What Makes a Better Nanobody for a Methyltransferase DNA-Binding Domain

The target is a protein from Hyphomicrobiales that contains a methylated-DNA-[protein]-cysteine S-methyltransferase DNA-binding domain. The binder is a 117-residue nanobody with three binding loops, CDR1, CDR2 and CDR3.

Target sequence: MKSWTDRLNTPGVNGIRATPRTMGDVVEGQPMLVPTPRQVDDFIRTIPTGQSLSVRELRSGLARRHGADVTCPVTIGYHLRTVAEAANEDIERGMAIADVTPFWRVLDGKTPTTGRLSFGAAFVREQREREGLEP

Starting nanobody: EVQLVESGGGLVQPGGSLRLSCVGSGRLDYYNSWGWYRQAPGQEPEFLARIIGFRKTEYADSVKGRFTISRDLAKSTVYLQMDYLKPEDTAVYYCNARLTRTGEEAWGQGTQVTVSS

Predicted starting complex, target first:
């Protein structure tokens, strides 16, 4: 079985392509980034302590960084989970909480991905409170 | 290095409860493991409970079902809720924080728990 860390480092289908149809905040024909999980992780690592991005803000930043107009709204949710679960594996390997990818600077109590985490949502709230962020 | 200070010990009747607190002088998220141990006079230290990472908990068989470890990283505090206390729970209780990759540890100086009629 693939670990979450292995999934984090597996690119899968990715790249920029025309948005296939309008849905949510993406419009058919827009250049759309389908990010890798690593691209999502790397971007989250740039968010400083005490700051946060909404999922929408994260998607905008990823699109700009990679030369697209939008980021796929579906794959971002899967990759956010992969990043958070891989961070949990890093902890189990002995890393300090302070040194893992700070996924709690994107995930909050309202983000659907937070409800899917194997380790529960309470940690996200706890870490956001420690950094002065809204839970 | 974080300095840890335990509190909440004292005298309690058999069947009673106590909640121990362990407050760190700094951030506990520089570690990945937090736990409680106890030592009665003339005995080896005994592991009781720990939290590893985000929420994984481990308990010694002797206290499973009676003791509950928790933490609040925003308050730099680790807790041990002890229920259904017995005279054999009488000991000095210590908290610990550990970074398992390197083996770096911080320990408290202990708090006395006495369970007696």

Residues are numbered sequentially along each chain, not by an antibody scheme. The site on the target includes helical residues N88, I91, E92, I97 and A98, loop residues G94 to A96 and F119, and a helical stretch from F123 to R130. Every structure and outcome here comes from computer prediction rather than experiment. Each variant is built on and compared with the baseline, the best design so far.

Q: Is the Y31F variant predicted to hold on to the target more tightly?

A: Seemingly not; its modelled grip stays similar. Y31, in CDR1, only grazes the target's A96 and I97. F31 makes a backbone hydrogen bond with I97, which needs no particular side chain. The tyrosine hydroxyl appears dispensable, and the baseline keeps Y31.

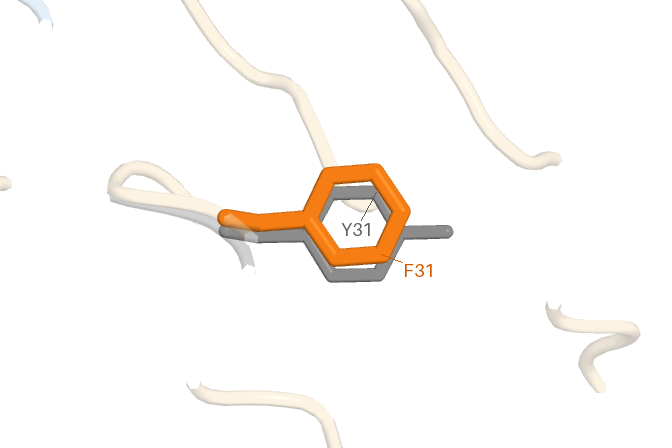
Y31F is shown with the old side chain gray and the new one orange; target residues, blue in these close-ups, are too distant to be drawn here. Only one of the repeated predictions is pictured each time, with dashes for its possible hydrogen bonds; only those that persist from model to model count as bonds in the text.

Q: Is the N32R variant predicted to strengthen or weaken binding?

A: It is predicted to weaken it greatly. N32, in CDR1, hydrogen-bonds to the backbone of the target's I91 and lies against G94, and arginine does the same. Elsewhere, the binder's K56 gains a salt bridge with the target's E92, while the binder's W34 and R27 stop packing on I97 and R130, respectively. The long, charged side chain may disturb its neighbours, though the contacts do not clearly explain so large a loss. N32 stays.

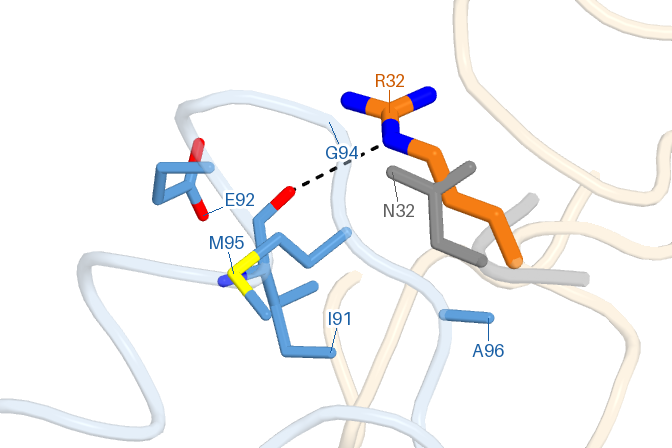
N32R is shown with the target's I91, E92, G94, M95 and A96.

Q: Judge the L28Q variant: does predicted binding drop?

A: No, it holds steady. L28, in CDR1, has no lasting contact with the target, and glutamine only brushes the target's R130. A position so peripheral can probably be either hydrophobic or polar. The baseline is unchanged.

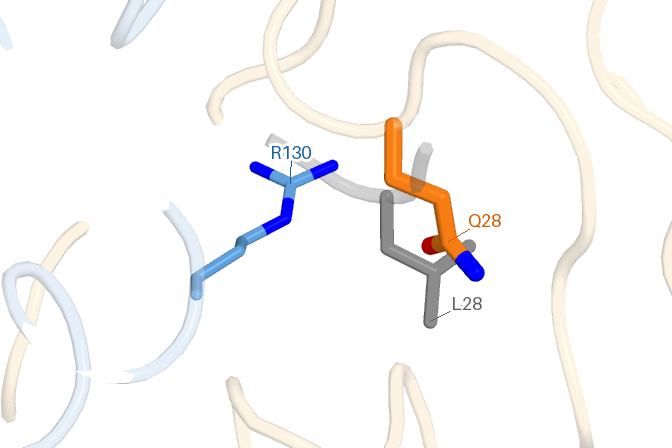
L28Q is shown with the target's R130.

Q: Estimate whether L99N improves, impairs or maintains binding.

A: It likely impairs it, by a large predicted margin. L99, in CDR3, rests on the target's A96. With asparagine, no reliable bound arrangement emerges, so the new contacts are unknown. A polar amide is plausibly a poor substitute for leucine against alanine's methyl group. L99 stays.

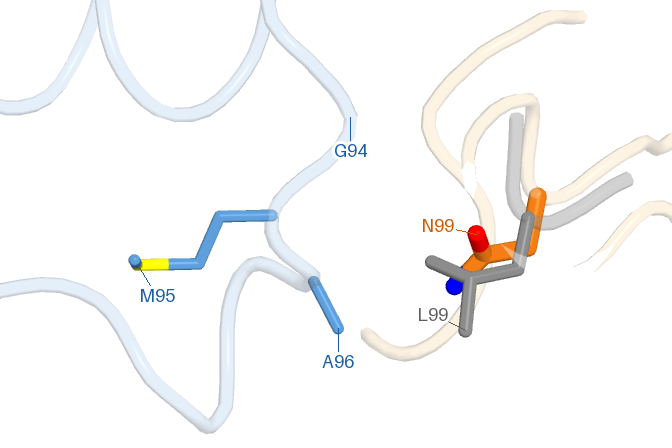
L99N is shown with the target's G94, M95 and A96.

Q: True or false: the R55A variant is predicted to bind less tightly than the baseline.

A: False; it is predicted to bind more tightly. R55, in CDR2, hydrogen-bonds to the backbone of the target's S118 and F119 and packs against F119. Alanine gives up those bonds and only just reaches F119. Like charges on the binder's framework D72 and the target's E126 also move apart. Arginine's bonds may not repay the cost of confining a long, charged chain beside an aromatic ring. R55A joins the baseline.

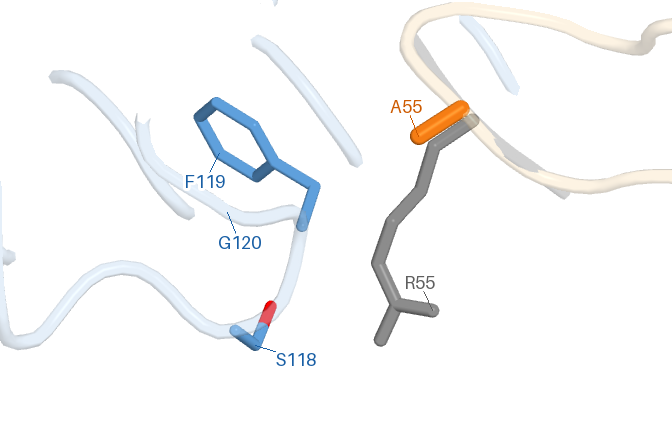
R55A is shown with the target's S118, F119 and G120.

Q: On this new baseline, is Y31F predicted to hold on more tightly?

A: Seemingly not; the modelled grip is again similar. Both rings merely skim the target's A96 and I97, and the binder's F54 picks up a contact with the target's V100. The hydroxyl again seems to matter little, and Y31 stays.

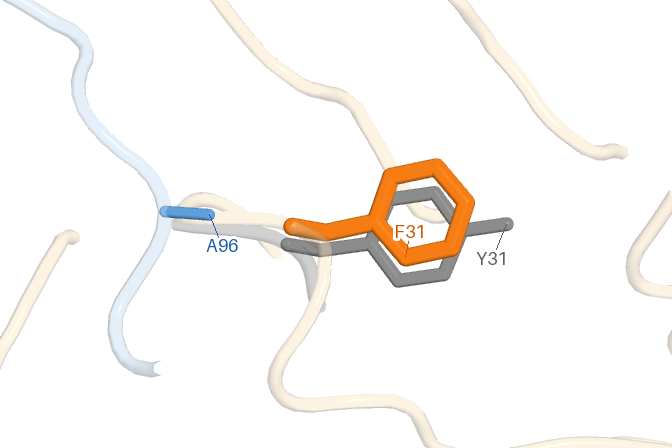
Y31F is shown with the target's A96.

Q: Is the variant combining D29L, F54Y and L99R predicted to strengthen or weaken binding?

A: It is predicted to weaken it sharply. In the baseline, CDR1's D29 pairs its backbone with the target's I97 and A98 and forms a salt bridge with R130. CDR2's F54 sits in a largely hydrophobic pocket that includes the target's I91, I97, F103, F119 and F123, and CDR3's L99 lies on M95 and A96.

The variant has no dependable modelled placement. Removing the salt bridge, putting a hydroxyl in the pocket or setting a charge on a nonpolar surface could each hurt, but their effects cannot be separated. None is kept.

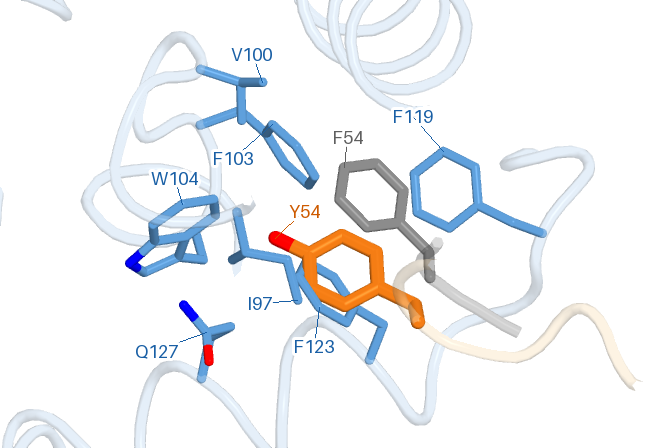
F54Y, with the variant laid onto the earlier design's pose, is shown with the target's I97, V100, F103, W104, F119, F123 and Q127.

Q: Judge the F54L variant: does predicted binding drop?

A: No, it climbs. Leucine loses phenylalanine's contacts with the target's A87 and F103 but still packs on N88, I91, I97, F119 and F123, and it adds a backbone hydrogen bond to N88. The binder's N32 also settles against I91.

The gain comes even though the framework's R71 loses its salt bridge with the target's E126 and the binder's D72 moves back near that like charge. A smaller side chain that still spans the pocket may let CDR2 seat better. F54L is carried forward.

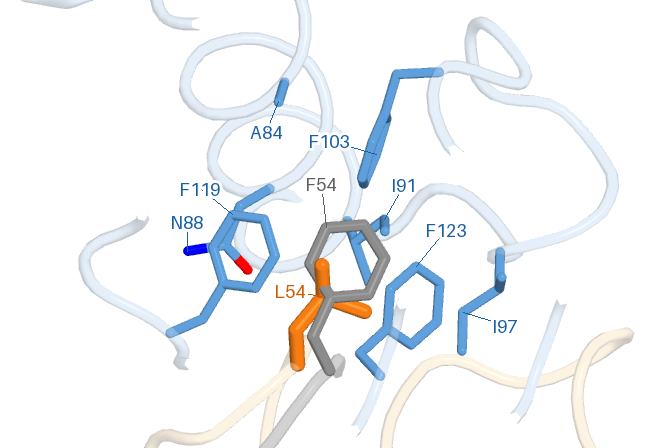
F54L is shown with the target's A84, N88, I91, I97, F103, F119 and F123.

Q: Estimate whether A55W improves, impairs or maintains binding.

A: It likely impairs it, and the predicted loss is large. The binder's A55 now packs on the target's F119, as does tryptophan. However, the binder's L54 loses its hydrogen bond to N88, and its N32 comes away from I91. The bulky ring probably displaces CDR2, and a salt bridge from the binder's K56 to the target's E92 does not compensate. A55 stays.

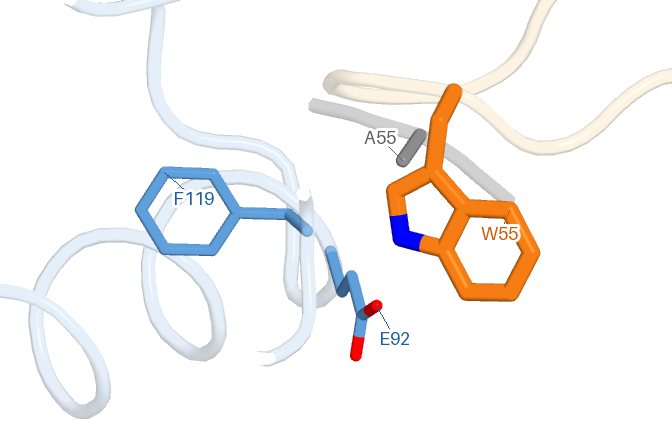
A55W is shown with the target's E92 and F119.

Q: True or false: the variant combining D29Q, W34H and L54I is predicted to bind less tightly than the baseline.

A: False; tighter binding is predicted. In CDR1, Q29 keeps the backbone pairing with the target's I97 and A98. It trades aspartate's salt bridge with R130 for packing on that residue and a hydrogen bond to Q127. H34 only grazes I97, where tryptophan packs against it. In CDR2, I54 also lets go of I97 but keeps the bond to N88 and the packing on N88, I91, F119 and F123.

The binder's Y31 gains a backbone bond with I97, and its R27 moves away from the like charge of R130. Glutamine's longer reach may help, but no single mutation can be credited. All three enter the baseline.

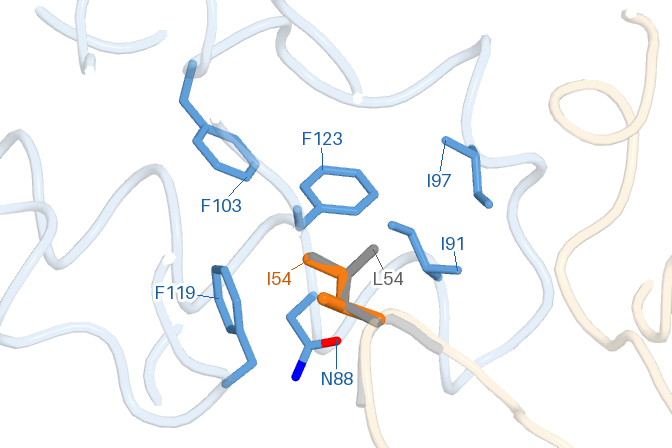
L54I is shown with the target's N88, I91, I97, F103, F119 and F123.

Q: Is the I54T variant predicted to hold on more tightly?

A: Seemingly not; its modelled grip loosens greatly. Threonine still hydrogen-bonds to the target's N88 and touches F119 and F123, but it loses isoleucine's packing on I91. Being shorter and polar, it probably leaves the hydrophobic pocket underfilled. I54 stays.

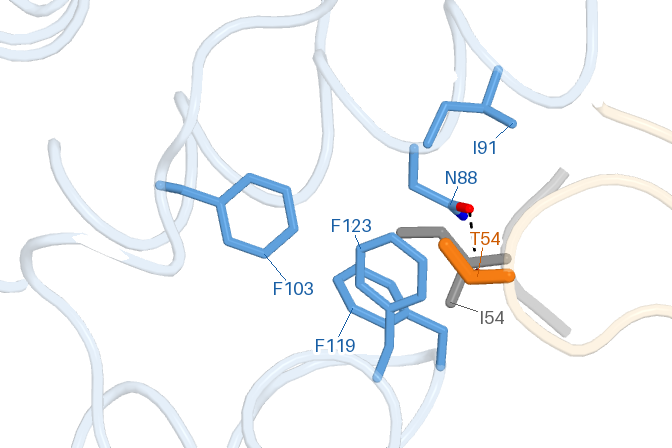
I54T is shown with the target's N88, I91, F103, F119 and F123.

Q: Is the Y30N variant predicted to strengthen or weaken binding?

A: Neither; predicted binding stays about the same. Y30, in CDR1, lies against the target's A98, whereas asparagine makes only glancing contact with A96 and A98. The ring's packing apparently contributes little. The baseline keeps Y30.

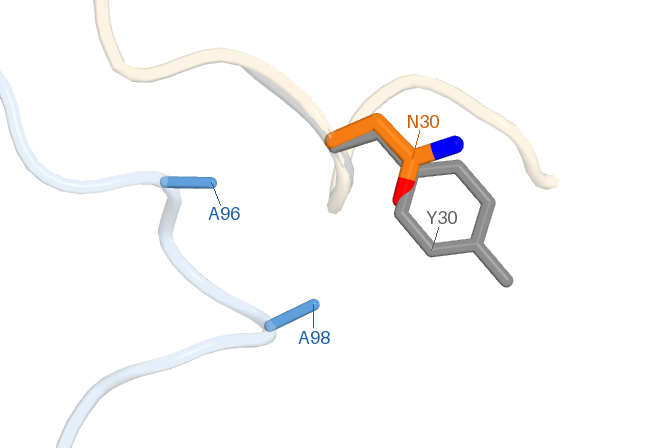
Y30N is shown with the target's A96 and A98.

Q: Judge the variant combining Q29W, H34W and I54V: does predicted binding drop?

A: Yes, it drops steeply. The binder's W29 keeps the backbone pairing and adds packing on the target's I97, but loses the hydrogen bond to Q127. W34 regains its packing on I97, while V54, like threonine, falls short of I91. The binder's Y31 loses its backbone bond and its A55 leaves F119, although its R71 recovers the salt bridge with E126.

An underfilled pocket would fit the I54T result, but the blame cannot be assigned to one mutation. The baseline stands.

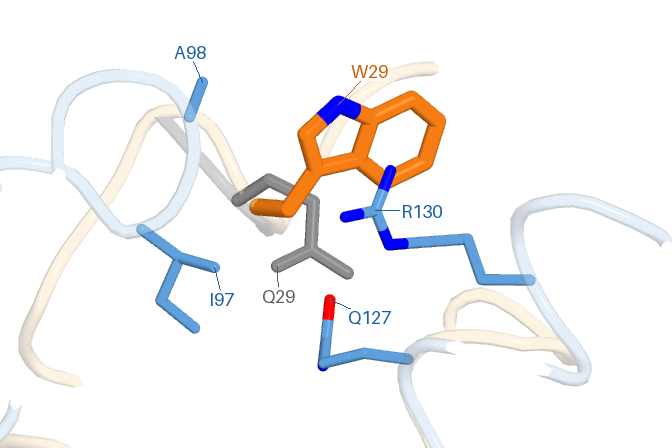
Q29W is shown with the target's I97, A98, Q127 and R130.

Q: Estimate whether A55G improves, impairs or maintains binding.

A: It likely impairs it, with a severe predicted loss. Glycine removes the methyl group that rests on the target's F119, and the nanobody no longer has a convincing modelled position. The missing contact or a floppier CDR2 could be responsible. Since arginine and tryptophan also trail alanine, this spot seems to suit a side chain that is small but present. A55 stays.

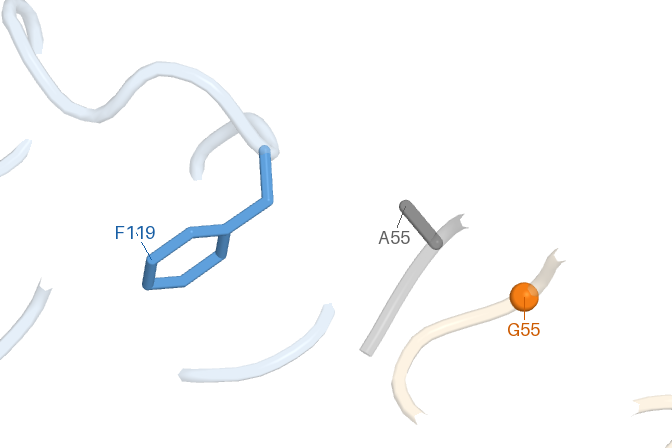
A55G is shown with the target's F119.

Q: True or false: the variant combining N32A, I52V and A55P is predicted to bind less tightly than the baseline.

A: True; it is predicted to bind far less tightly. In the baseline, the binder's N32 hydrogen-bonds to the target's I91 backbone, CDR2's I52 packs on E92, and A55 lies on F119. No trustworthy complex is modelled for the variant. Alanine lacks asparagine's amide, valine shortens the reach, and proline constrains the loop, so any of them could contribute. None is kept.

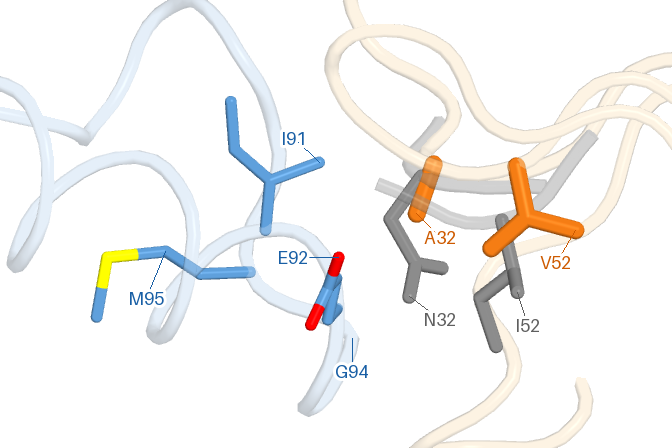
N32A and I52V are shown with the target's I91, E92, G94 and M95.

Q: Is the G53H variant predicted to hold on more tightly?

A: Seemingly not; its predicted grip is much looser. G53, in CDR2, sits just within reach of the target's N88, I91 and E92. Histidine leaves the binding arrangement uncertain. There may be no room for its ring, or the loop may need a backbone shape that glycine adopts easily. G53 stays.

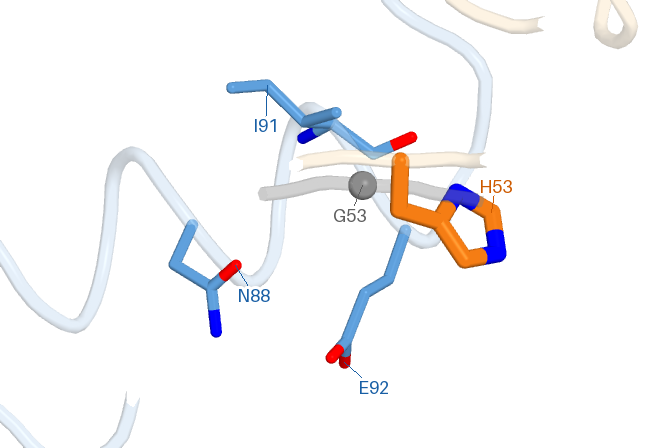
G53H is shown with the target's N88, I91 and E92.

The best design overall carries D29Q, W34H, F54I (by way of leucine) and R55A. It is predicted to bind far better than the starting nanobody, with a confidently modelled interface.

Final nanobody: EVQLVESGGGLVQPGGSLRLSCVGSGRLQYYNSHGWYRQAPGQEPEFLARIIGIAKTEYADSVKGRFTISRDLAKSTVYLQMDYLKPEDTAVYYCNARLTRTGEEAWGQGTQVTVSS

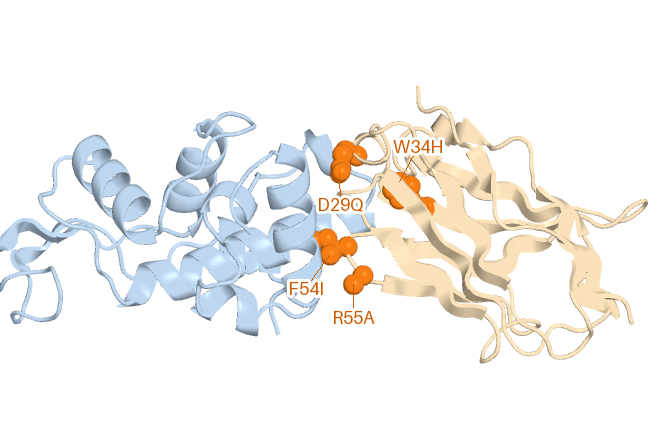
The whole final complex is shown with the target pale blue, the binder pale orange and the side chains that differ from the start as orange spheres.

For this target, the predictions favor a closely fitted CDR2. Binder position 54 does best with leucine or isoleucine, hydrophobic and long enough to reach the target's I91 as well as F119 and F123, with its backbone bonded to N88. It is best flanked by glycine at 53 and by alanine at 55, against F119.

In CDR1, the predictions favor backbone pairing with the target's I97 and A98, and asparagine at 32 bonded to the I91 backbone. Glutamine at 29 and histidine at 34 belong to the best combination, though neither is tested alone. In CDR3, leucine at 99 suits the target's A96. Binder positions 28, 30 and 31 tolerate the substitutions tried.

The predictions argue against a short, polar residue at 54, a large side chain or glycine at 55, histidine at 53, arginine at 32 and asparagine at 99. Added salt bridges to the target's E92 or E126 do not rescue the variants that gain them, so a snug fit around I91 and F119 appears to matter more than extra charge pairing.